# Substitutions in a nanobody against an Fe-S metabolism associated protein

The target, an Fe-S metabolism associated domain-containing protein from Desulfobaculum bizertense: MSIEQRQEQILKTLNAFPNASDRYEYIIERGITQPQMDESERAKALRVPECKTGIWMNMSHDGKTLSLRLDSDSIIMRGILSLIQSVFHGADCTELENAAFTLHEAMDIGDFMNSDRAQGLSQLMQRIRHAASS

The starting nanobody (VHH): QVQLQESGGGLVQAGGSLRLSCAASGRGFSILIGGWYRQAPGKERELVATIENSGGTDYADSVRGRFTIARDNAKNTVYLQMNSLNPEDTAVYYCNALARLPGTTRYTFYWGQGTQVTVSS

Modelled complex:
Amino acid sequence: MSIEQRQEQILKTLNAFPNASDRYEYIIERGITQPQMDESERAKALRVPECKTGIWMNMSHDGKTLSLRLDSDSIIMRGILSLIQSVFHGADCTELENAAFTLHEAMDIGDFMNSDRAQGLSQLMQRIRHAASS
Amino acid sequence: QVQLQESGGGLVQAGGSLRLSCAASGRGFSILIGGWYRQAPGKERELVATIENSGGTDYADSVRGRFTIARDNAKNTVYLQMNSLNPEDTAVYYCNALARLPGTTRYTFYWGQGTQVTVSS
Repeated sequence: MSIEQRQEQILKTLNAFPNASDRYEYIIERGITQPQMDESERAKALRVPECKTGIWMNMSHDGKTLSLRLDSDSIIMRGILSLIQSVFHGADCTELENAAFTLHEAMDIGDFMNSDRAQGLSQLMQRIRHAASS
Repeated sequence: QVQLQESGGGLVQAGGSLRLSCAASGRGFSILIGGWYRQAPGKERELVATIENSGGTDYADSVRGRFTIARDNAKNTVYLQMNSLNPEDTAVYYCNALARLPGTTRYTFYWGQGTQVTVSS
């Protein structure tokens, strides 16, 4: 599936919930089940500096396929990051330059997800696009 | 059984402050995520603030800078300090907690009964 198709499936899943509380609970459940990096893995990862909440990113590519692993100490953020990871991990690097990155807007579950998270996610998305371009 | 009890609501004039408390009672559980929701008449319940066991906090944009969520783990209590209140903050405020009971592997959301906050102009 393309990056666009993966994002569309996540949007469909999130929009199928009847209210923002159910969407919030879904994100929390993903955060609980998302495996955390151990200390050795975190030591090799980039700590994303623009976010107060600790976000660790291990990102690489072989010119064709993106490898992406994301982690956080926050359960809520891990849930959000698990969705981002499911879209971009294993993606074709040539898709990244031309893909619309709409996921951060879609994961703003109305007014329940605050603007600081939306901005932090936008910075994370910029890093994903930039790293694949360089 | 986990029971959540809100307190600290009431009537206050615009520009005033209130501090809500949510005390959790019950045997041997810990709150993983605590939160405050509110529901005004004719509106859906909306998330106001959350606090994780790690200390991380999040706020709805409408209350950012005015409300502060805090927790006291020794007392199993979550607080909401509400400053610079305006009439649009009038609502029933509900405490909510995600917790796991001892001897179980599931996390469950528990809800308080609500406390009324009324802000007059």

Residues are numbered sequentially along each chain, not by an antibody scheme. Every structure and outcome here was predicted, and none comes from a binding measurement.

The site combined helices and loops. In the starting model, the binder's CDR1 residues Leu32 and Ile33 lay against a nonpolar patch formed by the target's Ile28, Ile75 and Ile76. In CDR2, Thr50 rested on the target's Tyr24, Glu52 reached its Ser74, and Asp58 paired with its Arg117. In CDR3, Tyr107 touched the target's Ile32, and Phe109 its Glu25 and Ile28. Framework residues, including Leu47, added further contacts. Each trial altered the running best, initially this design, and was compared with it.

Trial 1. When E52R was applied, contact with the target was predicted to weaken sharply. The binder's Glu52 had hydrogen-bonded to the target's Ser74 and Ile75 backbone while lying against Ile75 and Ile76. With arginine, no reliable binding arrangement emerged. Glutamate accepts hydrogen bonds, whereas the longer, positive arginine donates them, so it probably could not serve the same partners. The substitution was dropped.

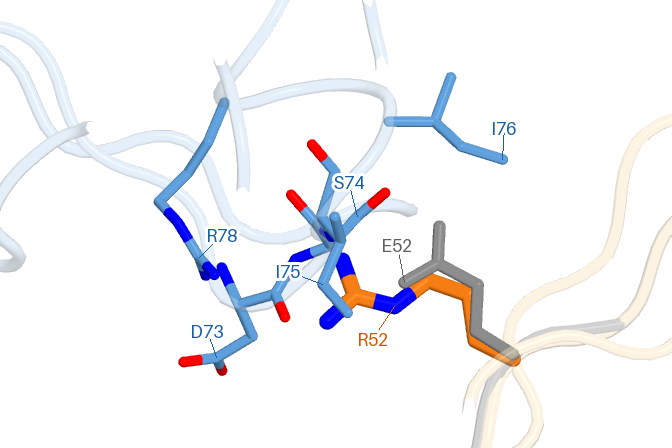
E52R laid onto the earlier pose near the target's Ser74, Ile75 and Ile76, with the old side chain gray, the new one orange and target residues blue. Only one of the repeated predictions is pictured each time, with dashes for its possible hydrogen bonds; the discussion ignores those that don't recur across predictions.

Trial 2. The short version for D58K+L98F: much worse predicted binding. The binder's Asp58 had formed a salt bridge with the target's Arg117 and a hydrogen bond with Asn114, while Leu98 in CDR3 had only grazed the target's Ile28 and Ile32. The variant could not be placed with confidence. Lysine facing arginine could be repulsive, but the bulkier phenylalanine might also have been responsible. Neither was kept.

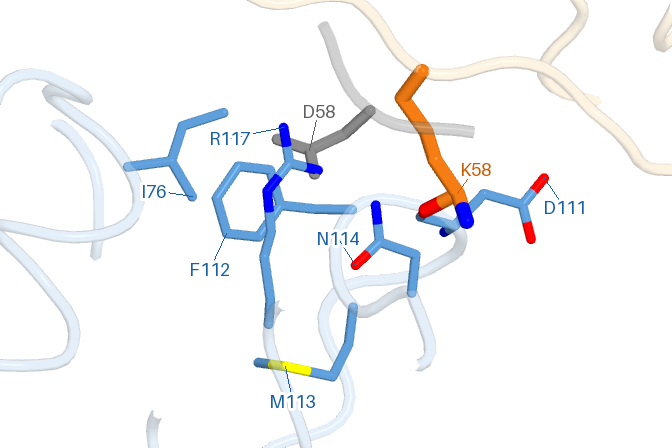
D58K with the target's Asp111, Phe112, Asn114 and Arg117.

Trial 3. The predicted grip of the T50M variant on the target neither tightened nor loosened appreciably. Methionine kept threonine's contact with the target's Tyr24 and also reached Ile76. The binder shifted, bringing its Leu98 against the target's Ile32, but its Glu52 lost packing on Ile75 and its Asp58 lost packing on Arg117. Gains and losses may have cancelled, and the starting design remained the running best.

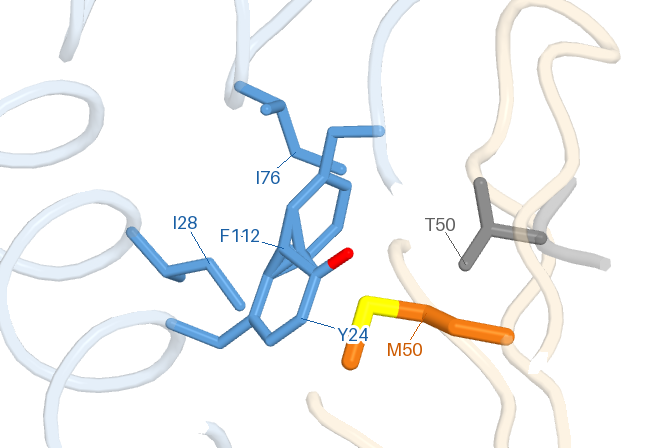
T50M with the target's Tyr24, Ile28, Ile76 and Phe112.

Trial 4. Relative to the running best, D58E was predicted to bind worse. Glutamate retains the negative charge with which the binder's Asp58 had met the target's Arg117, yet the model gave no dependable pose. Charge alone was apparently insufficient, and one extra methylene may have put the carboxylate out of position. Aspartate stayed.

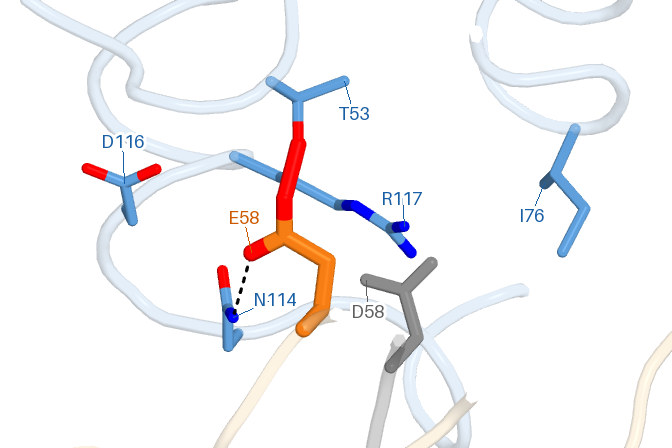
D58E with the target's Asn114, Asp116 and Arg117.

Trial 5. Predicted binding to the target, given T50I, rose. Isoleucine lay on the target's Tyr24 as threonine had, but the binder settled differently. Its Thr57 gained a backbone-to-backbone hydrogen bond with the target's Phe112, its Glu52 moved its packing from Ile75 to Phe112, and its Leu47 left Phe112 for Ser21. The binder's Asp58 gave up the target's Asn114 and now sat by Tyr24, Gly110 and Asp111. Isoleucine keeps threonine's branched shape without the hydroxyl, which may suit an aromatic neighbor better than either polar threonine or flexible methionine. This variant became the running best.

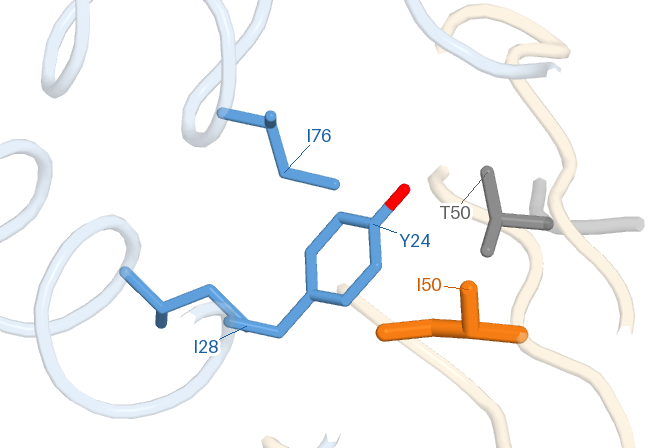
T50I with the target's Tyr24, Ile28 and Ile76.

Trial 6. When D58E+Y59S was applied, contact with the target was expected to weaken. The binder's Asp58 had been hydrogen-bonding to the target's Tyr24 and Asp111 backbone, despite the like charge of Asp111. Glutamate instead engaged the target's Thr53 and formed a salt bridge with Arg117. Serine, like the tyrosine it replaced, made only glancing contact. The pose shifted and the binder's Thr57 lost its backbone bond to the target's Phe112, a cost the salt bridge seemingly did not repay. The pair was discarded, with neither substitution's share established.

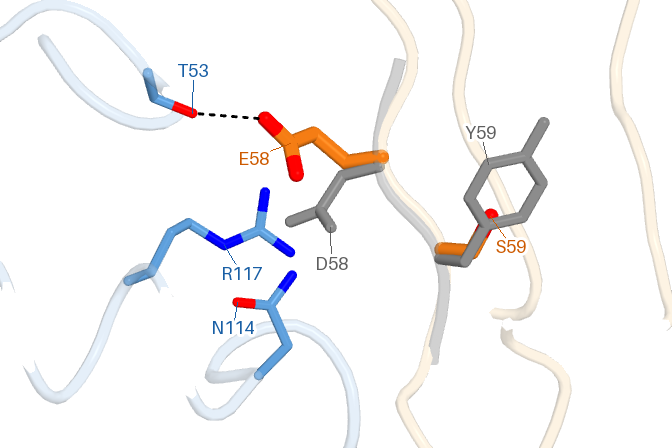
D58E+Y59S with the target's Thr53, Asn114 and Arg117, the old binder laid onto the new pose.

Trial 7. The short version for E52F: far worse predicted binding. In the running best, the binder's Glu52 hydrogen-bonded to the target's Ser74 and Ile76 backbone and lay against Ile76 and Phe112. Those nonpolar neighbors might seem to invite a ring, but no credible pose was found. Phenylalanine cannot make those hydrogen bonds and may also have been too broad. Glutamate was retained.

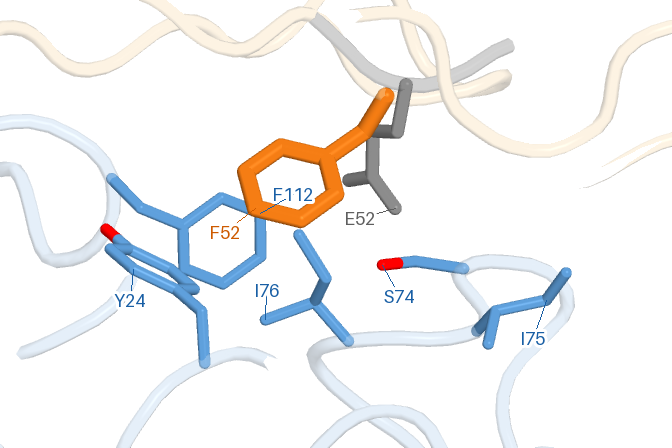
E52F laid onto the earlier pose, with the target's Ser74, Ile76 and Phe112.

Trial 8. The modelled grip of the Y59D variant on the target loosened. The binder's Tyr59 had merely brushed the target's Asp111, and aspartate was similarly peripheral. The binder nevertheless moved: its Glu52 and Asp58 both gained salt bridges to the target's Arg117, while Glu52's packing and Thr57's backbone bond with Phe112 disappeared. An added acid near Asp111 may have been unwelcome, or tyrosine may have supported the binder's own structure. The new salt bridges did not rescue the variant, and it was set aside.

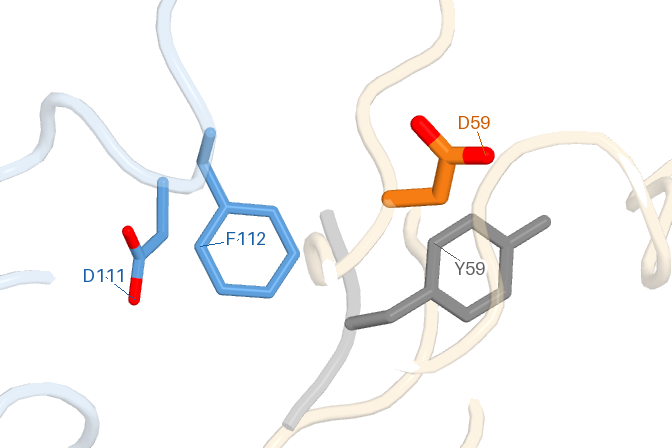
Y59D with the target's Asp111 and Phe112.

Trial 9. Relative to the running best, I50F+E52L was expected to bind much worse. The pair put a larger residue where the binder's Ile50 had met the target's Tyr24 and removed the carboxylate that bonded to Ser74 and the Ile76 backbone. The resulting placement was too uncertain to interpret. Losing Glu52 could have been enough, given trials 1 and 7, so this said little about phenylalanine at position 50. Both were dropped.

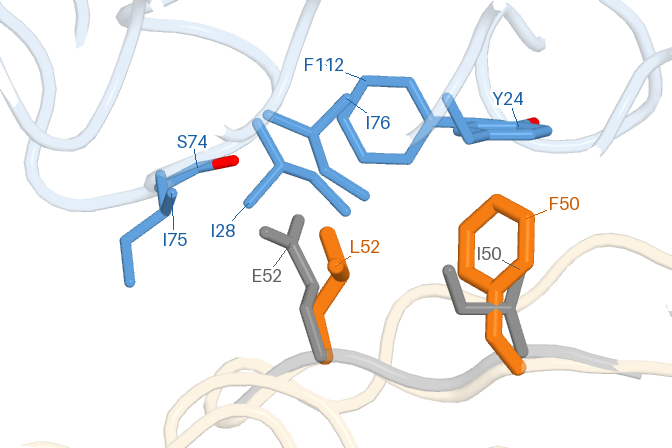
I50F+E52L laid onto the earlier pose, with the target's Tyr24, Ser74, Ile76 and Phe112.

Trial 10. Computed binding, given E52Y+F109Y, dropped steeply. The binder's Glu52 had bonded to the target's Ser74 and Ile76 backbone, and its Phe109 had rested on Ile28. Again no trustworthy pose emerged. Tyrosine can hydrogen-bond, but its hydroxyl sits at the end of a rigid ring and is probably a poor stand-in for a carboxylate. The effect of F109Y could not be separated, and neither substitution was carried forward.

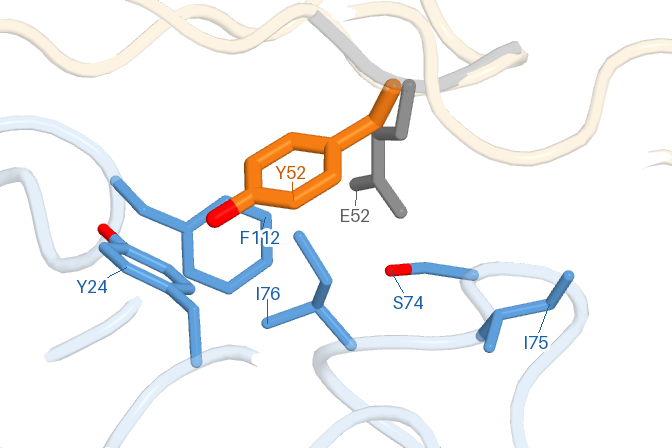
E52Y laid onto the earlier pose, with the target's Ser74, Ile75, Ile76 and Phe112.

Trial 11. When Y107W was applied, contact with the target was predicted to weaken. The binder's Tyr107 had lain against the target's Ile32, whereas tryptophan found no consistent partner. Elsewhere, the binder's Glu52 lost its packing on the target's Ser74. The larger double ring perhaps could not settle where a single ring had fitted. The running best was unchanged.

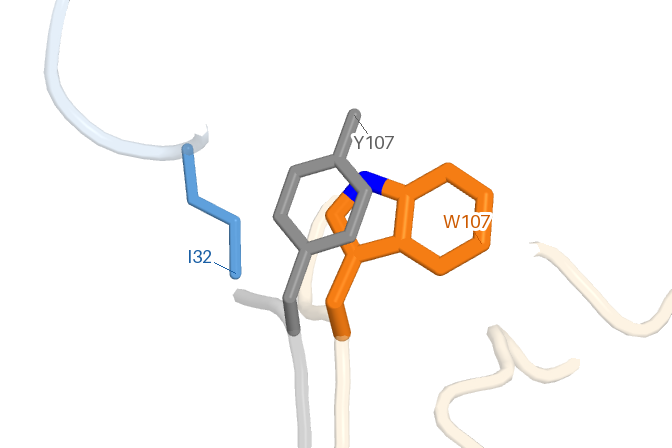
Y107W with the target's Ile32.

Trial 12. The short version for D58N: worse predicted binding. Asparagine is close to aspartate in size and removed the like-charge encounter with the target's Asp111. However, the hydrogen bonds to the target's Tyr24 and Asp111 backbone went too, leaving only faint contact with Phe112 and Asn114. The carboxylate's bonds seem to have been worth more than the repulsion cost, and Asp58 was kept.

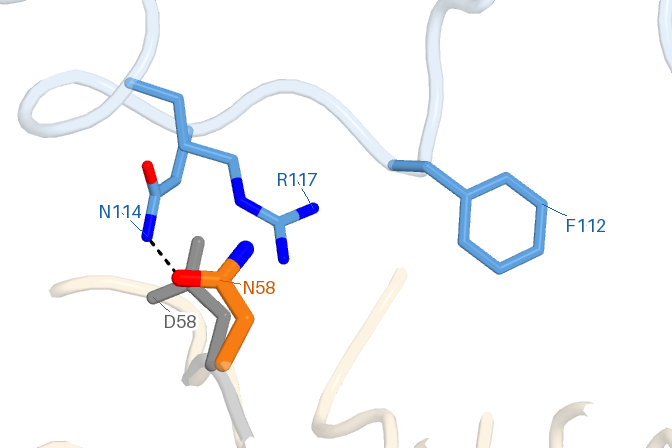
D58N with the target's Phe112, Asn114 and Arg117, the old binder laid onto the new pose.

Trial 13. The predicted grip of the D58E variant, now made on the Ile50 background, loosened. Glutamate traded aspartate's bonds to the target's Tyr24 and Asp111 backbone for a hydrogen bond to Asn114 and a salt bridge to Arg117. The pose shifted, the binder's Thr57 and Glu52 lost their contacts with the target's Phe112, and its Asp61 approached the like-charged Asp111. D58E thus reproduced the setback of trial 6 without Y59S, suggesting that length mattered here as well as charge. It was not kept.

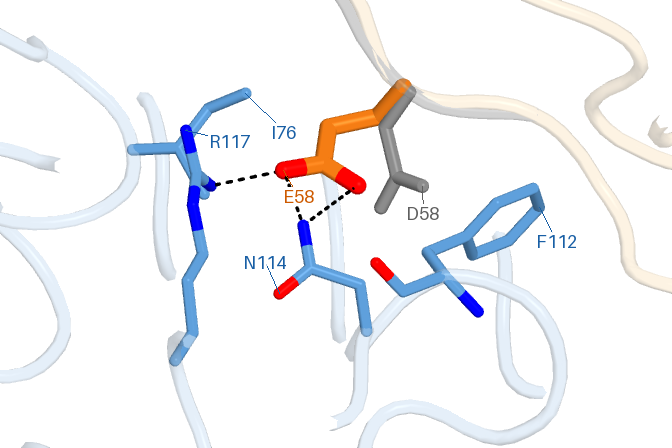
D58E with the target's Phe112, Asn114 and Arg117, the old binder laid onto the new pose.

Trial 14. Relative to the running best, Y107F+F109W was predicted to bind better. The partners were unchanged, with the binder's residue 107 on the target's Ile32 and residue 109 on Ile28. Phenylalanine keeps a single ring while shedding a hydroxyl, and tryptophan offers a broader face, so either could plausibly fit an isoleucine better. Neither was tested alone, so the credit belonged to the pair, which joined T50I in the running best.

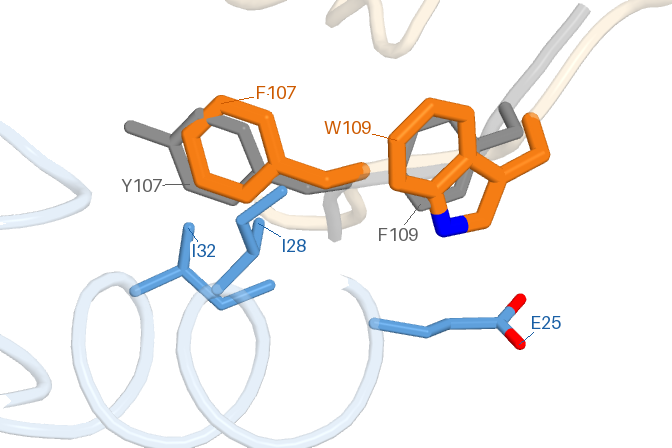
Y107F+F109W with the target's Glu25, Ile28 and Ile32.

Trial 15. Predicted binding, given S54E, rose. The binder's Ser54 in CDR2 had touched the target's Ser74, and glutamate kept that contact while extending to Asp73. The longer side chain may have covered more of this loop, but it formed no hydrogen bond or salt bridge with the target, and an acid beside an acid is not an obvious gain. The contacts did not fully explain the result. The substitution was kept.

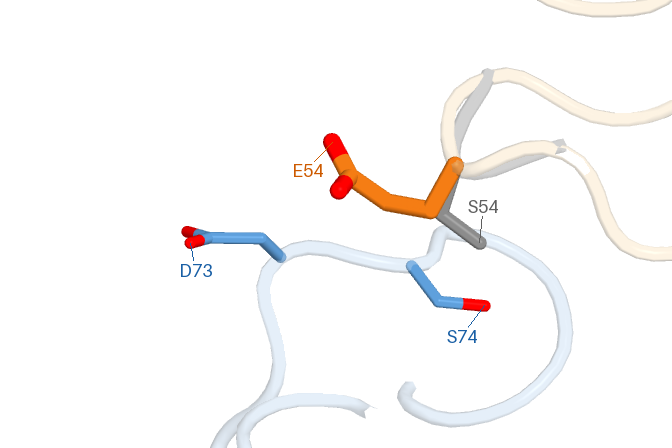
S54E with the target's Asp73 and Ser74.

The best design overall carried T50I+S54E+Y107F+F109W. It was predicted to bind far better than the start, with a confidently modelled interface.

Its sequence: QVQLQESGGGLVQAGGSLRLSCAASGRGFSILIGGWYRQAPGKERELVAIIENEGGTDYADSVRGRFTIARDNAKNTVYLQMNSLNPEDTAVYYCNALARLPGTTRFTWYWGQGTQVTVSS

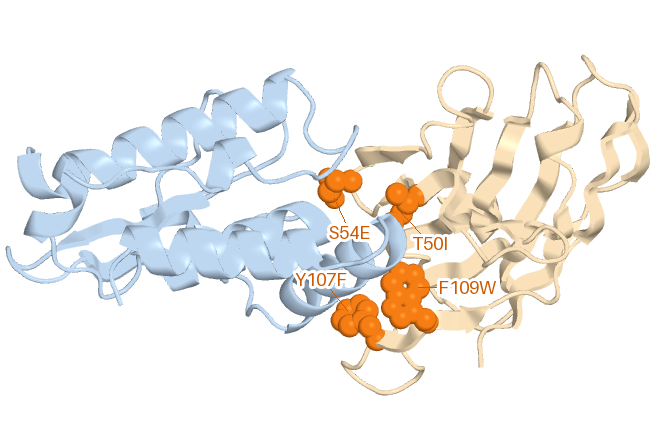
The whole final complex, with the target pale blue, the binder pale orange and the side chains that differ from the start as orange spheres.

Against this target, the predictions favored a nonpolar surface bordered by precisely placed acids. The binder's CDR2 did best with branched Ile50 on the target's Tyr24, Glu52 bonding to Ser74, and the short Asp58 bonding to Tyr24 and the Asp111 backbone. Glutamate at binder position 54 was also predicted to help, for less certain reasons. In CDR3, the favored pair was Phe107 and Trp109, covering the target's Ile32 and Ile28. The binder's Leu32, Ile33, Tyr37, Leu47, Asn53 and Arg64 also contributed contacts, the last a salt bridge to the target's Asp111, but were never varied.

The predictions argued against replacing the binder's Glu52 with a basic, nonpolar or aromatic residue, lengthening or neutralizing Asp58, and placing aspartate at 59 or tryptophan at 107. They also favored preserving the backbone bond from the binder's Thr57 to the target's Phe112, since every variant that exchanged it for a salt bridge to Arg117 was predicted to bind worse.